A histidine from the signature metal-binding motif of the metallo-beta-lactamase fold sits in one of the loops at this binding site, close to a short, largely hydrophobic helix. The target is a bacterial metallo-beta-lactamase domain-containing protein, and the binder is a nanobody of 118 residues.

Target sequence: MNISAAITVTPILVADLLVEGEVMPVYVHVIDHPDARVLVDTGMTELHPAVVAAFDPLLYPLSRQDFDVAGIDIVVNTHLHADHCGGNHLFADRPIYVQRRELDDARSEDDYTIREWVNAPGLRYVPVDGELDLLPGVRLVPAPGHTPGTQVVVVETGGRPVVICGDAAVWFGELDEPRTEGQQRIRALDPEKVWLAHEHEPWRPGVGHTEDQGPAEPRDGQGWSTT

Starting nanobody: QVKLEESGGGLVQAGGSLRLSCAASGRTFSIIAMGWFRQTPGKERELVAAIRSKDGKLHYADSVKGRFTISRDNAKSTVYLQMNSLKPEDTAVYYCAAVTKIGLWDYWGPGTQVTVSS

Every structure and binding outcome here comes from computation, not experiment. Numbering runs sequentially along each chain and follows no antibody scheme.

At the start, the nanobody's CDR3 loop rests on target V19, M24, H81 and the helix spanning P49 to F55, while CDR2 forms salt bridges with target D56. Each mutant is built on and compared with the template, meaning the best design so far.

## D55T and L104W

What happens with D55T in CDR2 and L104W in CDR3? Predicted binding is stronger, and both mutations enter the template.

L104 touches only target H81. Tryptophan's broad indole ring keeps that contact and also reaches target A50, V51, Y112, T113 and I114, bridging the helix and nearby loops. T55 has no lasting partner, so W104 is the likelier source of the gain. Meanwhile, binder R52 trades its salt bridge for hydrogen bonds to the target backbone at L18 and A54.

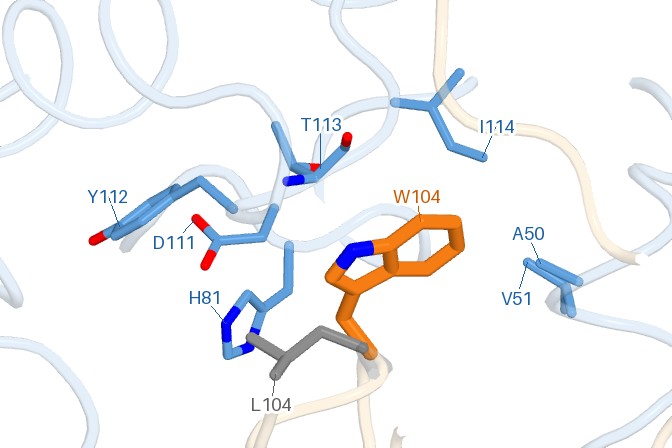
L104W, with the old side chain in gray, the new one in orange, and target A50, V51, H81 and D111 to I114 in blue. Here and below, any dashes link polar atoms that lie close in one sampled model; the text follows the consensus of the predictions, so the two can differ.

## I102R

How does a charge in CDR3, I102R, fare? The mutant ranks lower, so isoleucine stays.

I102 lies against target V19, M24 and H198. Arginine leaves them for V170 and W171, and binder W104 loses target Y112 and T113. A long, charged side chain seems poorly suited to the mostly nonpolar patch that isoleucine covers.

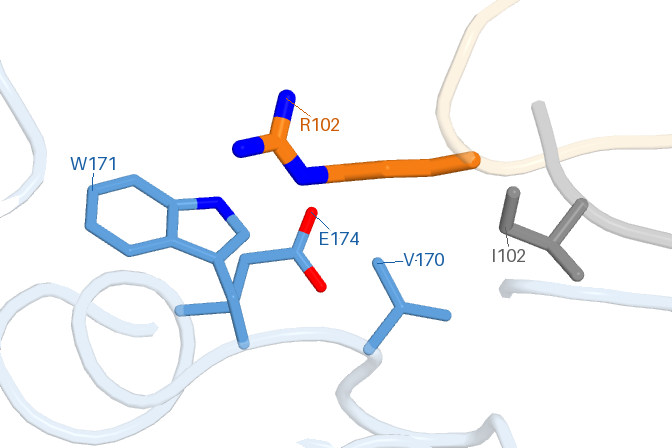
I102R near target V170, W171 and E174, with the old binder overlaid on the new pose.

## W104L

What if W104L restores the original leucine while T55 stays? Predicted affinity decreases sharply, and the template keeps W104.

Leucine again reaches only target H81. Because this mutation comes alone, it isolates the value of tryptophan, which probably fills a space too wide for leucine.

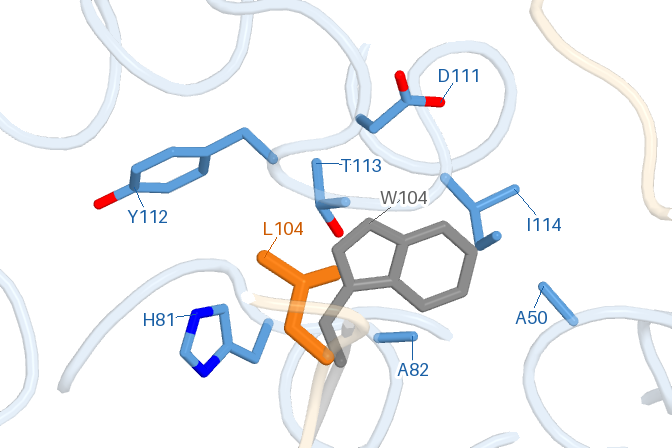
W104L among target A50, H81, A82 and D111 to I114.

## K57R and V99Y

What do K57R in CDR2 and V99Y in CDR3 do together? Predicted binding is much weaker, and neither is kept.

R57 preserves the salt bridge to target D56. Y99 adds target A54 to valine's contact with F55, but binder I32 loses target V19. The bulky ring may disturb the fit against the helix, though the two mutations are not tested apart.

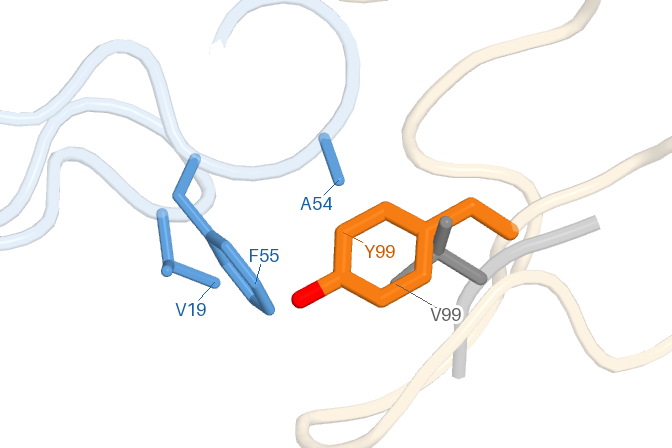
V99Y beside target V19, A54 and F55.

## R52Q

How does CDR2 respond to R52Q? Predicted binding is improved, making this the new template.

R52 lies on target A54 and F55 and hydrogen-bonds to the backbone of L18 and A54. Glutamine instead bonds to the backbone of target A53. Binder W105 also gains A53, while W104 loses target V51. A shorter, neutral side chain may sit more comfortably at the helix, even though it touches less of the target.

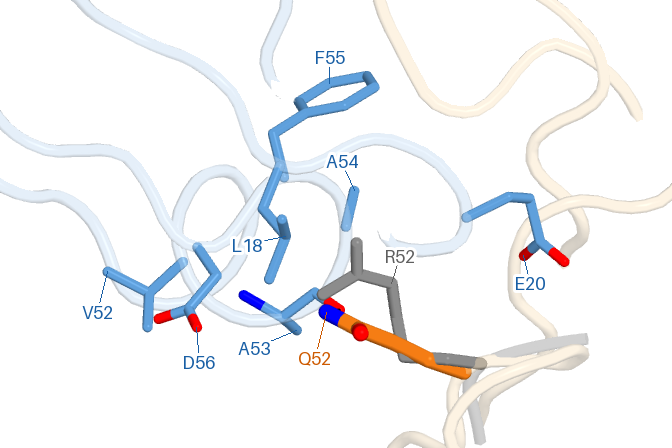
R52Q with target L18, E20 and V52 to D56.

## S30D and K101R

What comes of pairing S30D in CDR1 with K101R in CDR3? The pair ranks lower and is dropped.

Neither serine nor aspartate at position 30 holds on to the target. K101 only grazes target F55, whereas R101 settles on V19, and binder I102 loses target V19, M24 and F55. Arginine may be displacing its neighbor from the hydrophobic patch, although a cost from D30 cannot be excluded.

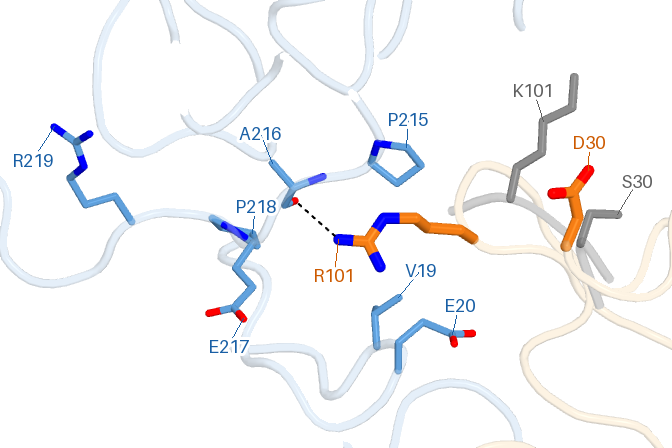
K101R and S30D with target V19, E20 and P215 to R219.

## T28K, F29L and S53G

What about T28K and F29L in CDR1, plus S53G in CDR2? Predicted affinity increases, and all three carry forward.

The old residues make glancing contacts at most. Now CDR1 engages the target's C-terminal tail: K28 rests on target S225, and binder L29 and I31 form backbone-to-backbone hydrogen bonds with target T226 and W224, respectively. G53 just brushes W224. Since these bonds use the main chain, the mutations may work by changing loop shape or making room for the tail. No single one can take the credit.

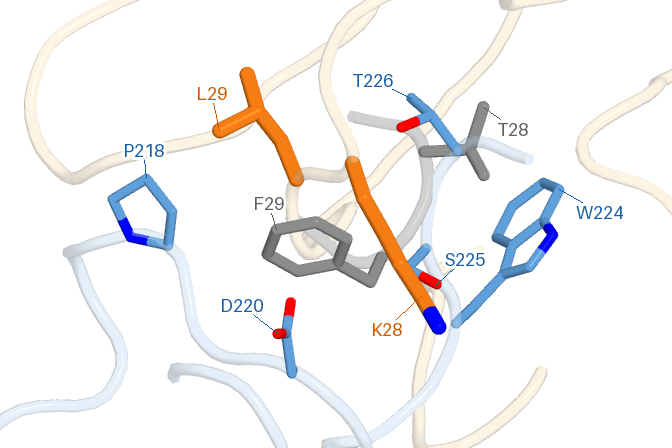
F29L and T28K with target P218, D220, W224, S225 and T226.

## L29F, A33Y and K57F

How do three aromatic mutations, L29F, A33Y and K57F, turn out? The mutant ranks far lower, and the template stands.

No reliable pose emerges, so the new contacts are unknown. In the template, L29 bonds to target T226, A33 sits close to the helix, and K57 pairs with target D56. Phenylalanine cannot form that salt bridge, and tyrosine might crowd the helix.

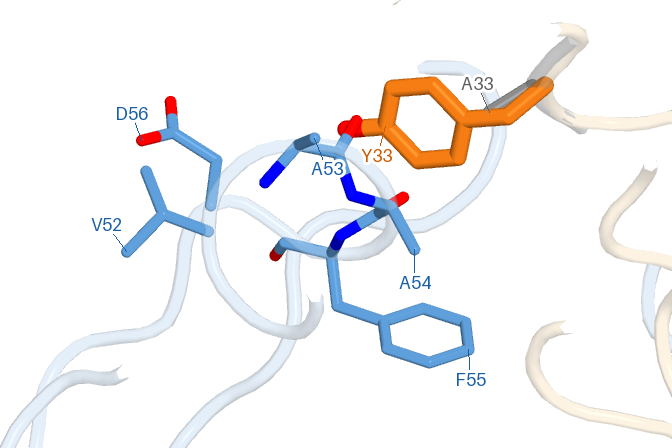
A33Y overlaid on the template's pose, beside target V52 to D56.

## L29Y, A50F and K101Q

What follows from the binder mutations L29Y, A50F and K101Q? Predicted binding is greatly reduced, so all are discarded.

Again the placement is too uncertain for contacts to explain the result. In the template, binder A50 skims target A53, so a phenyl ring may lack room there. Y29 could also upset the pairing with the tail.

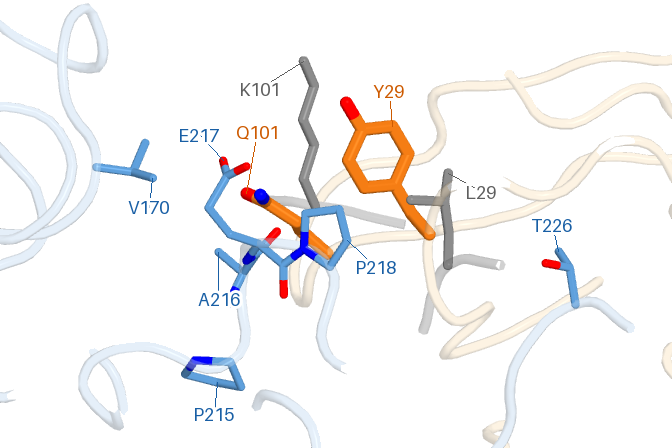
L29Y and K101Q overlaid on the template's pose, with target V170, P215 to P218 and T226.

## G26W

What does G26W do at the edge of CDR1? Predicted binding is essentially unchanged, and glycine remains.

G26 lightly touches target T226 and T227. Tryptophan lies against target W224, but binder V2, R27 and K28 give up contacts with the tail. The gains and losses appear to cancel.

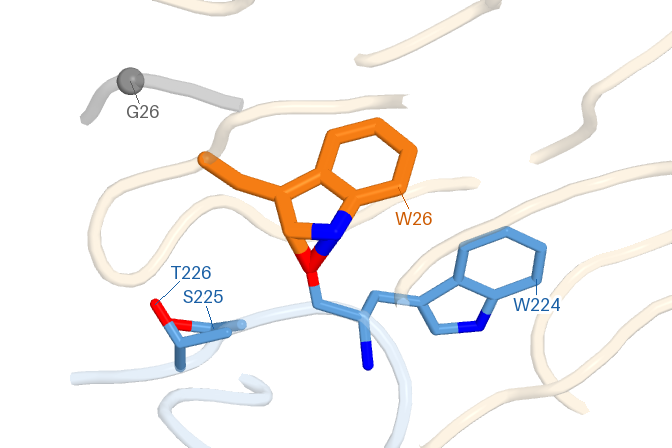
G26W with target W224, S225 and T226, the old binder overlaid on the new pose.

## I32H

What is the effect of a polar ring in CDR1, I32H? Predicted affinity decreases steeply, and the mutation is left behind.

I32 rests on target V19 and E20. Histidine keeps both and adds hydrogen bonds to target L18, E20 and A54. However, binder L29 loses its backbone pairing with target T226, and K28 and I31 come away from S225. The new bonds apparently fail to repay a loosened grip on the tail.

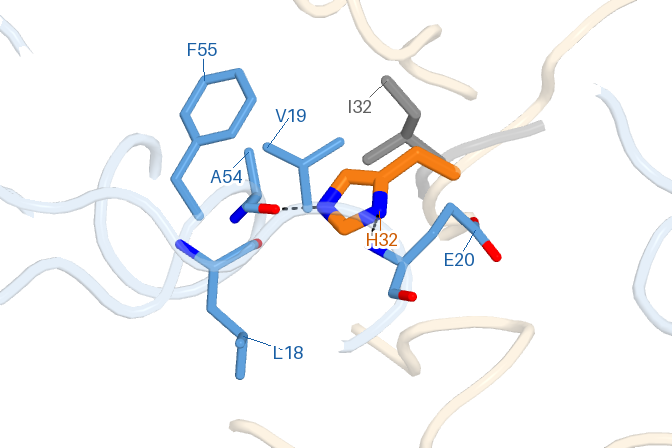
I32H among target L18, V19, E20, A54 and F55.

## K28R, L29V and K101Y

Where do K28R, L29V and K101Y leave the design? It ranks about the same, so the template is retained.

V29 preserves the backbone bonds to target T226, suggesting that leucine itself is not essential. R28 has a lighter touch on target S225 than lysine does. Y101 goes beyond lysine's faint contact with target F55, lying on V170 and hydrogen-bonding to E174, but the set brings no net gain.

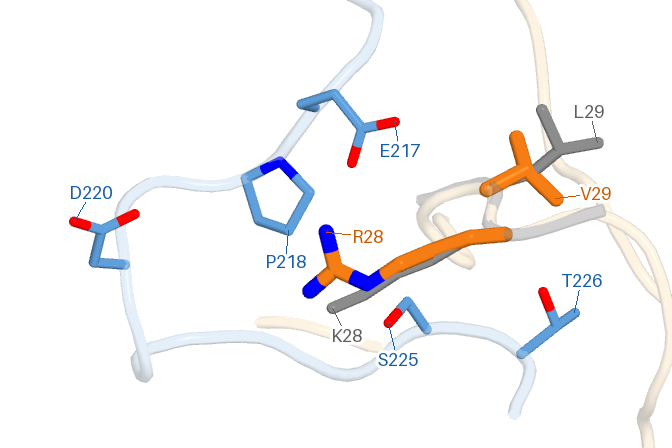
L29V and K28R with target E217, P218, D220, S225 and T226.

## S30D, K101R and W104L

How do S30D, K101R and W104L behave in combination? Predicted binding is far weaker, and none is adopted.

Of tryptophan's wide footprint, L104 retains only target Y112. R101 bonds to the backbone of target H146, D30 finds no stable partner, and binder V2, R27 and L29 lose contacts with target T226. The drop fits the earlier result for W104L alone, though the other mutations may contribute.

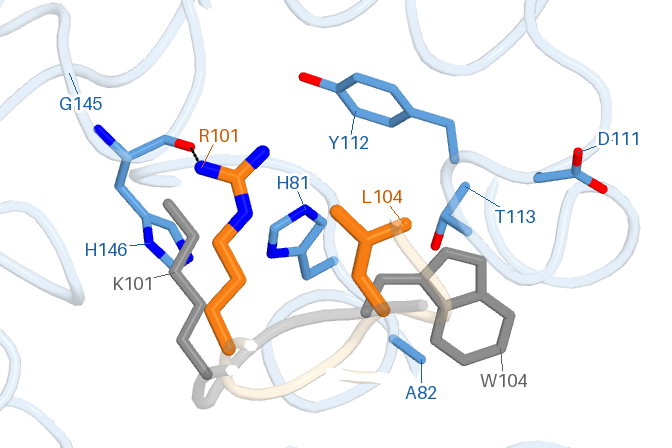
W104L and K101R with target H81, A82, D111 to T113, G145 and H146.

## I32V

Does trimming one carbon, I32V, make a difference? The mutant ranks much lower, so I32 stays.

Valine keeps target V19 and swaps E20 for F55, while binder L29 and I31 lose their backbone pairing with the tail. With both histidine and valine faring poorly, isoleucine's particular shape probably helps hold CDR1 in position. Hydrophobicity alone seems insufficient.

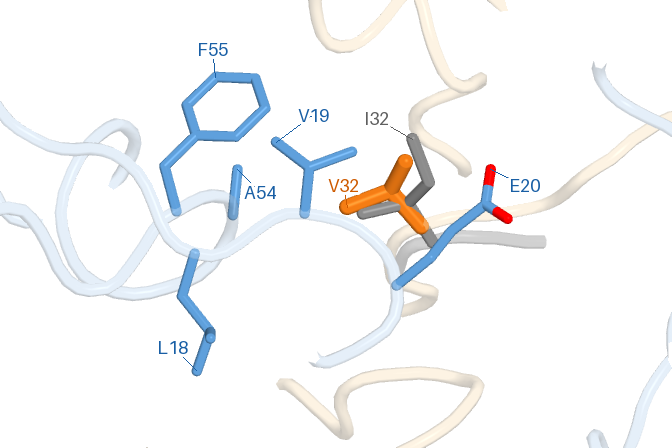
I32V beside target L18, V19, E20, A54 and F55.

## I32N, G53L and I102L

What results from one mutation in each CDR, I32N, G53L and I102L? Predicted binding is sharply reduced, and the template holds.

L102 keeps isoleucine's partners and adds target V170, while L53 makes no lasting contact. N32 keeps target V19 and bonds to the backbone of E20 and A54, but binder V2, R27 and L29 lose contacts with target T226. This echoes the other mutations at position 32, though leucine at 53 might also obstruct the tail.

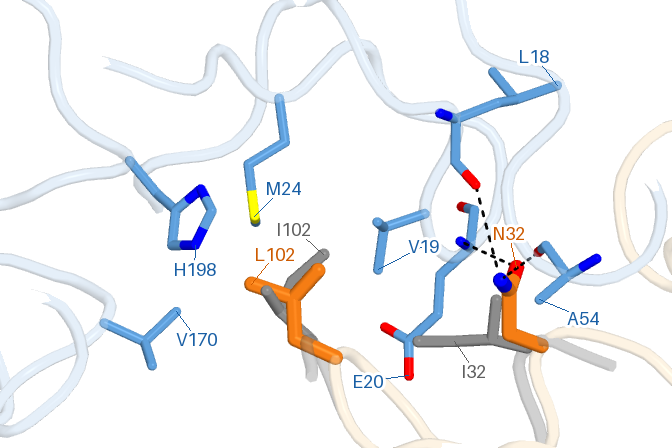
I102L and I32N with target L18 to E20, M24, A54, V170 and H198.

## What this target wants

The best design overall carries T28K, F29L, R52Q, S53G, D55T and L104W. It ranks far higher than the start, and its interface is predicted with confidence.

Final nanobody: QVKLEESGGGLVQAGGSLRLSCAASGRKLSIIAMGWFRQTPGKERELVAAIQGKTGKLHYADSVKGRFTISRDNAKSTVYLQMNSLKPEDTAVYYCAAVTKIGWWDYWGPGTQVTVSS

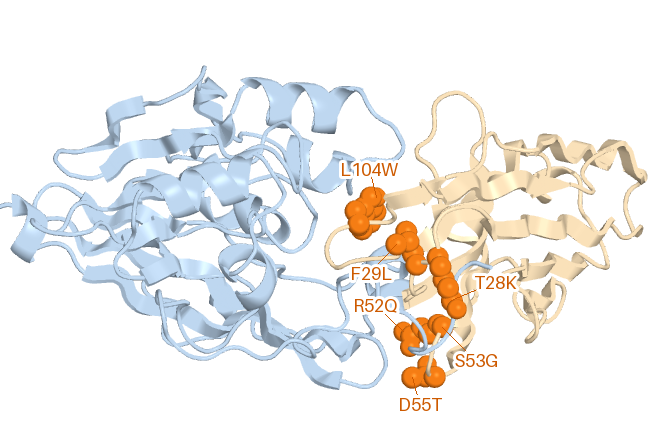
The final complex, with the target in pale blue, the binder in pale orange and side chains that differ from the start as orange spheres.

The predictions favor a hydrophobic CDR3: tryptophan at 104 to span target H81, the helix and Y112 to I114, and an aliphatic residue such as isoleucine at 102 against target V19 and M24. Along the helix, they prefer glutamine to arginine at binder position 52, and the best design retains a compact V99 and the salt bridge from K57 to target D56.

They also favor a CDR1 whose backbone pairs with target W224 and T226. Isoleucine at 32 appears to support this arrangement, and either leucine or valine at 29 is compatible with it.

The predictions argue against leucine at 104, arginine at 102 and even a conservative replacement of I32. New aromatic rings at binder positions 33, 50 and 99 also look risky, though each is tested only alongside other mutations. Throughout, extra local contacts bring no predicted benefit when they loosen the hold on the target's tail.